A phenylalanine, the lone aromatic residue in a patch of acidic and aliphatic side chains, marked the site on the target, the Stage 0 sporulation protein A homolog from a Lachnospiraceae bacterium. The binder was an 84-residue helical minibinder. Every structure and verdict here came from prediction, and none from measurement.

Target sequence: MKRILIIDDSPFIYKEVAATLEGLDYEVIGHAKSGEEGIAMVQELQPDIITLDIVMPGIDGIETAQKLIEIAPNTKIVMLSSLCDHDTVSEVESLGLKYLVSKPIEKEVLIETLEKVCKE

Starting binder: GKGEIRRFIRQLEELGKRYTRPPQKRAFKELIQLLRMLIATDSPYYKQGYREDILRHIGRMKERFGEDPDLIRVLDELRRVMLQ

On helix 2 of the starting binder, R26 and K29 paired with target acids, while E30, Q33 and M37 lay against target loops. On helix 3, Y45, Y46 and Y50 gathered around the target's F12, and D53, R56 and R60 met its D9 to P11 stretch. This binder began as the current lead.

Variant E30->K, modelled against the target, showed a loss in predicted affinity. The glutamate had rested on target V55 and hydrogen-bonded to S82. The variant could not be placed reliably, so loss of that bond was only a possible cause.

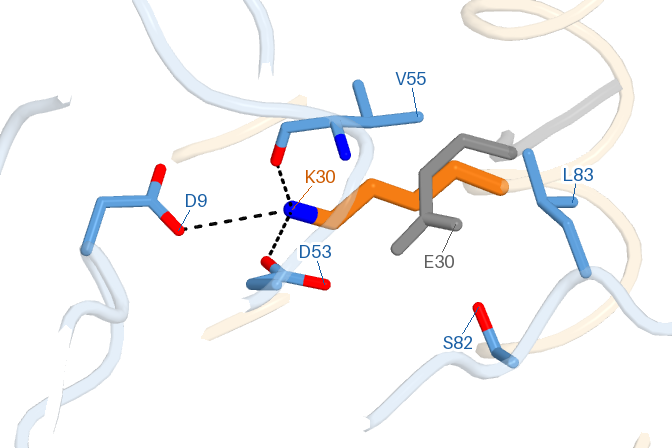
E30->K near target V55, S82 and L83, with the old side chain in gray, the new one in orange and target residues in blue. Each close-up shows one of several predicted models, with close polar atoms joined by dashes; the text follows the consensus of the predictions, so the two can differ.

The predicted binding verdict for M37->I in the binder was steady. Methionine had touched target K103 and P104, whereas isoleucine reached only P104. Elsewhere, binder Y50 also met P104, and binder E30 came near the like-charged target D53. The K103 contact seemed dispensable, but the mutation was not kept.

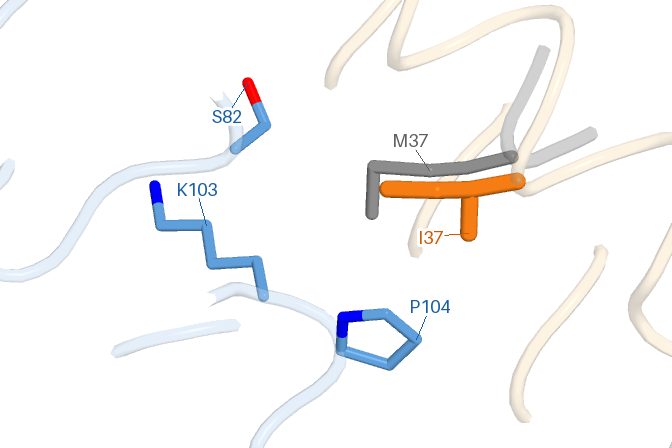
M37->I beside target S82, K103 and P104.

The binder was altered by R26->K, and its predicted grip on the target loosened. Arginine had formed salt bridges with target D60 and E91 and leaned on L83. No dependable arrangement emerged for lysine. Since the charge was conserved, arginine's reach and broad guanidinium group probably mattered for spanning the acids.

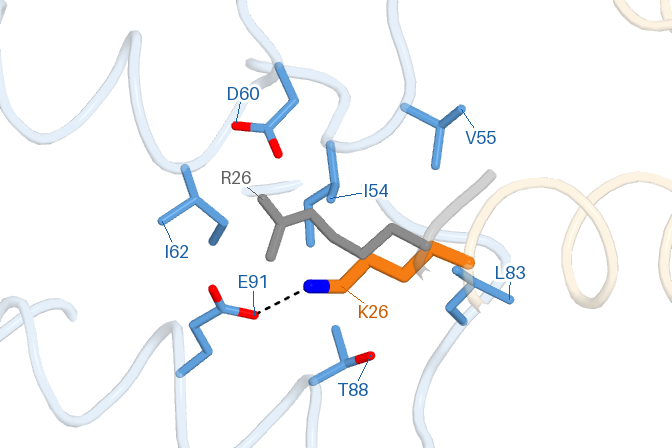
R26->K among target D60, I62, L83 and E91.

Variant P23->I brought no real change in computed affinity. This helix 2 proline had made no lasting target contact, and isoleucine only grazed target D60, to which a hydrocarbon had little to offer. The current lead stayed.

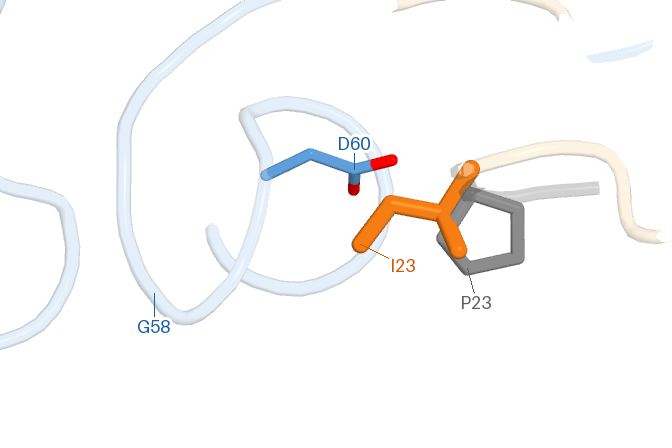
P23->I near target G58 and D60.

With Y50->V in the binder, predicted binding worsened. The tyrosine had lain against target F12. Valine was plausibly too short to cover that ring, although the modelled complex was too uncertain to show this.

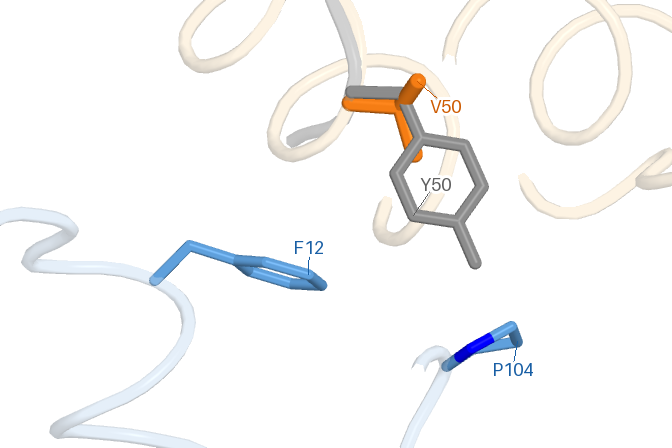
Y50->V with target F12 and P104.

The mutation Y45->K loosened the binder's modelled hold. Tyrosine had offered both a surface for target F12 and a hydrogen bond to E16. Lysine could in principle have paired with E16, but this design found no convincing placement, suggesting that charge was a poor substitute for the ring.

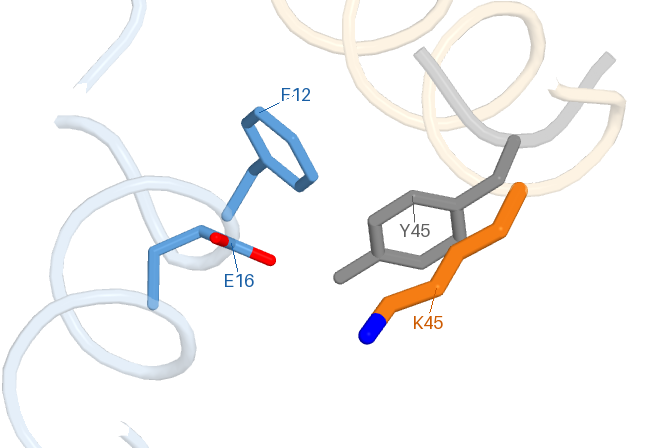
Y45->K beside target F12 and E16.

Variant R26->K + M37->L suffered a large loss in predicted affinity. Binder R26 had bridged target D60 and E91, and binder M37 had covered target K103 and P104; neither replacement could be located with confidence. The drop exceeded that of R26->K alone, hinting at an added cost from leucine, which was never tested by itself.

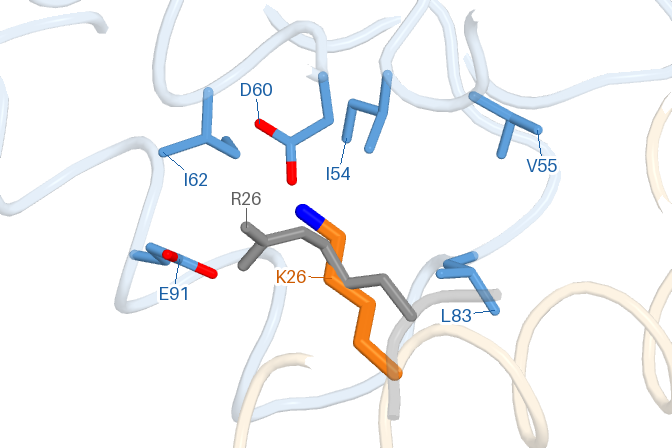
R26->K with target V55, D60, L83 and E91.

The computed verdict on R56->A was that binding worsened. The arginine had stretched along target D9 and P11. A methyl group presumably could not fill that space, though the variant's position was too doubtful to confirm it.

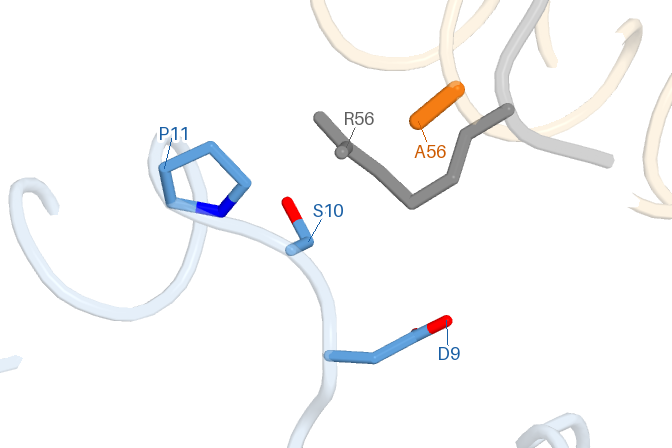
R56->A next to target D9, S10 and P11.

The binder was altered by R60->N, and its predicted grip tightened greatly. On helix 3, a salt bridge to target D9 became a hydrogen bond, while contact with target P57 persisted. That exchange did not by itself explain so large a gain. Perhaps a short amide fitted with less crowding, or eased repulsion from binder R56 one turn away. This design became the current lead.

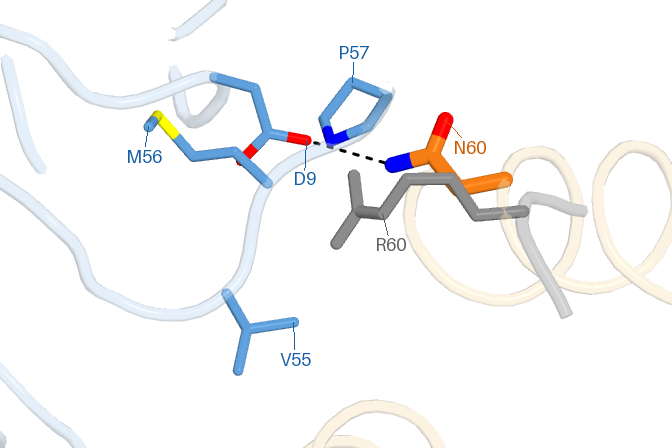
R60->N near target D9, V55 and P57.

Variant P23->G + Y46->M lost predicted affinity relative to the current lead. Glycine gave up the faint touch that proline now made on target D60, and methionine met target F12 as tyrosine had. A more flexible helix 2 or the missing aromatic ring could have been responsible, and the design did not separate them.

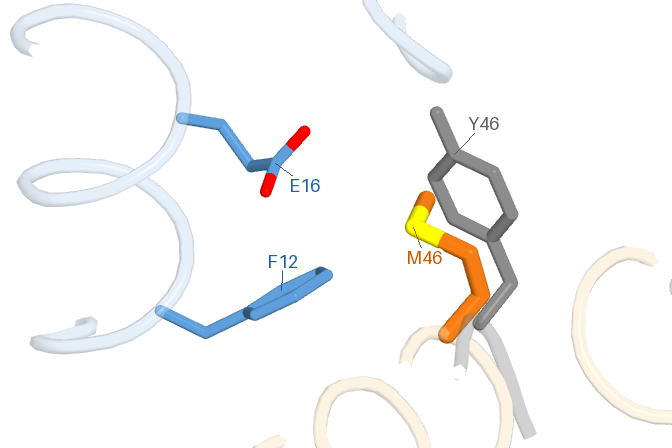
Y46->M beside target F12 and E16.

For Q24->D + A27->I in the binder, predicted binding improved. Position 24 had no persistent target contact before or after, and position 27 only brushed target V55 either way. Over on helix 3, binder R56 left target P11, gaining a salt bridge to D9 and contact with S10. A subtle reseating of the binder may have helped, but neither mutation could be credited alone. Both joined N60 in the current lead.

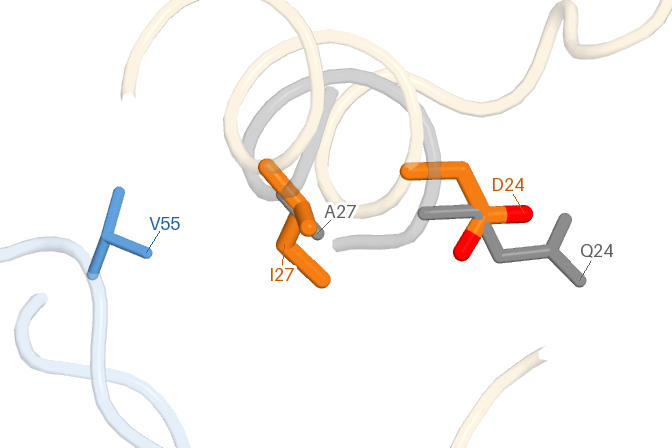
Q24->D + A27->I with target V55.

Changing the binder by E30->L loosened its expected grip. Leucine kept the contact with target V55 and removed a negative charge close to target D53, but gave up the hydrogen bond to S82. Together with the earlier lysine result, this suggested that glutamate's bond was worth more than relief from the repulsion.

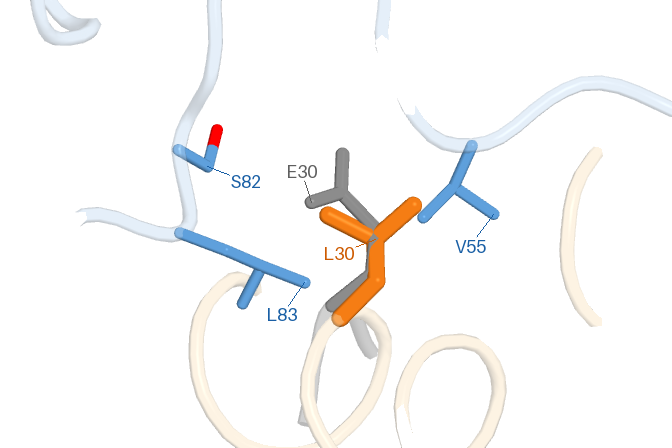
E30->L among target V55, S82 and L83.

Variant R80->A left computed affinity about the same. Neither side chain engaged the target from this position on helix 4, consistent with a neutral result. The mutation was not carried forward.

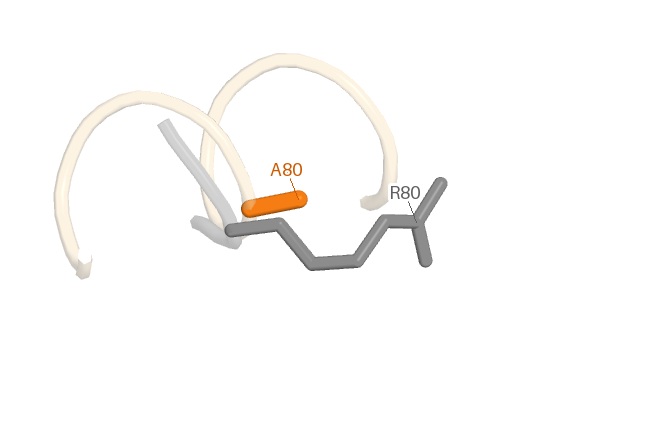
R80->A, with no target residue close enough to draw.

The verdict for P23->K was improved binding in the prediction. Where proline had merely skimmed target D60, lysine lay along it, hydrogen-bonded to the backbone of G58 and formed a salt bridge with E63. Isoleucine had achieved nothing here in an earlier background, so the benefit probably came from a long, positive side chain reaching the acidic patch. Binder Y45 also settled against target E16. K23 entered the current lead.

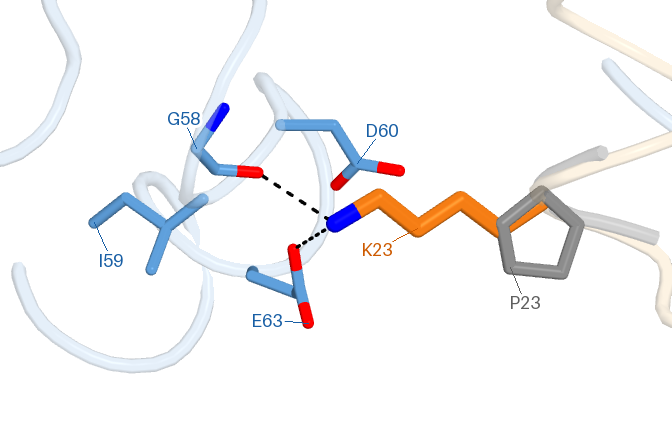
P23->K near target G58, D60 and E63.

The binder was altered by R56->N + N60->A, and its modelled grip loosened sharply. R56 had held target D9 through a salt bridge and a backbone hydrogen bond while lying against D9 and S10; asparagine offered only hydrogen bonding to D9. Alanine at binder position 60 still touched target P57 but lost its bond to D9. Weaker engagement of that aspartate was the likely cause, with each mutation's share unknown.

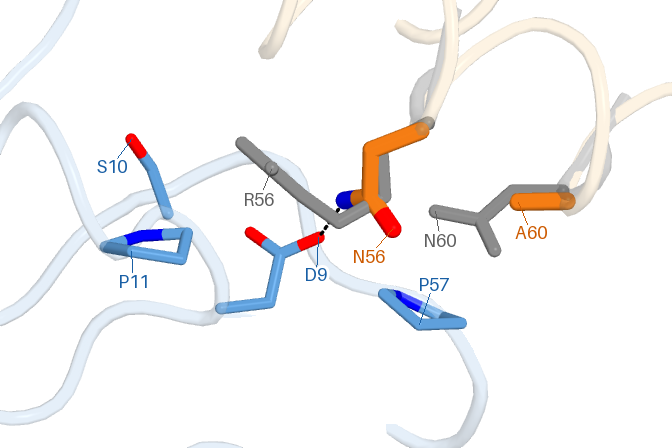
R56->N + N60->A with target D9, S10, P11 and P57.

Variant R26->S showed a large loss in predicted affinity. The salt bridges to target D60 and E91 vanished, as did the packing against I62 and L83, leaving serine in glancing contact with V55. A new contact between binder Y46 and target E16 evidently did not compensate.

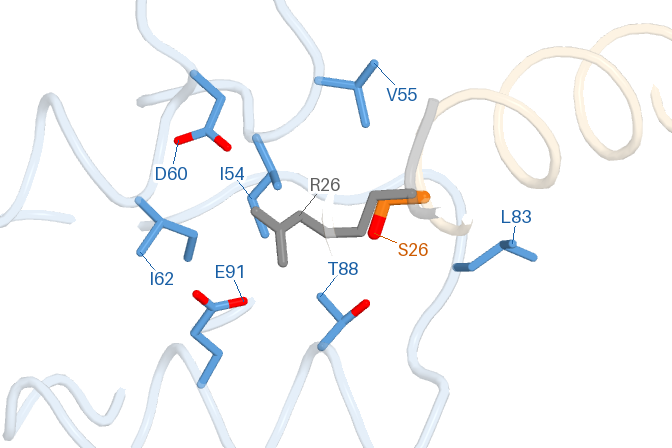
R26->S among target V55, D60, I62, L83 and E91.

The best design overall carried P23->K + Q24->D + A27->I + R60->N. Its interface was modelled with confidence, and it was predicted to bind far better than the start.

Final binder: GKGEIRRFIRQLEELGKRYTRPKDKRIFKELIQLLRMLIATDSPYYKQGYREDILRHIGNMKERFGEDPDLIRVLDELRRVMLQ

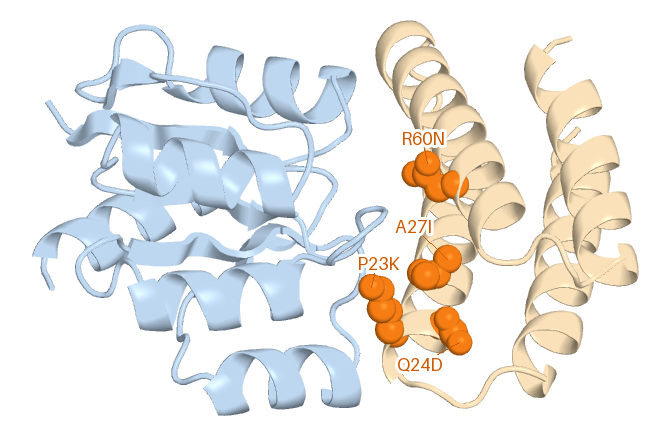
The final complex, with the target in pale blue, the binder in pale orange and side chains changed from the start as orange spheres.

On binder helix 2, the predictions favored long, positive side chains facing the target's acids: lysine at 23 for E63, and specifically arginine at 26 for D60 and E91. They also preferred glutamate at 30, bonded to target S82. On helix 3, they favored tyrosines at 45 and 50 around target F12, with less direct evidence for the one at 46. Target D9 was best served by arginine at binder position 56 and a short, neutral asparagine at 60. Binder D24 and I27 were favored as a pair, while position 37 tolerated isoleucine and position 80 tolerated alanine.

The changes to avoid, by the same predictions, were shortening binder R26 or R56, stripping aromatic rings from around target F12, and replacing binder E30 with lysine or leucine. Acidic as the site was, positive charge was no general remedy: it was favored at binder position 23, yet lost to other side chains at 30, 45 and 60.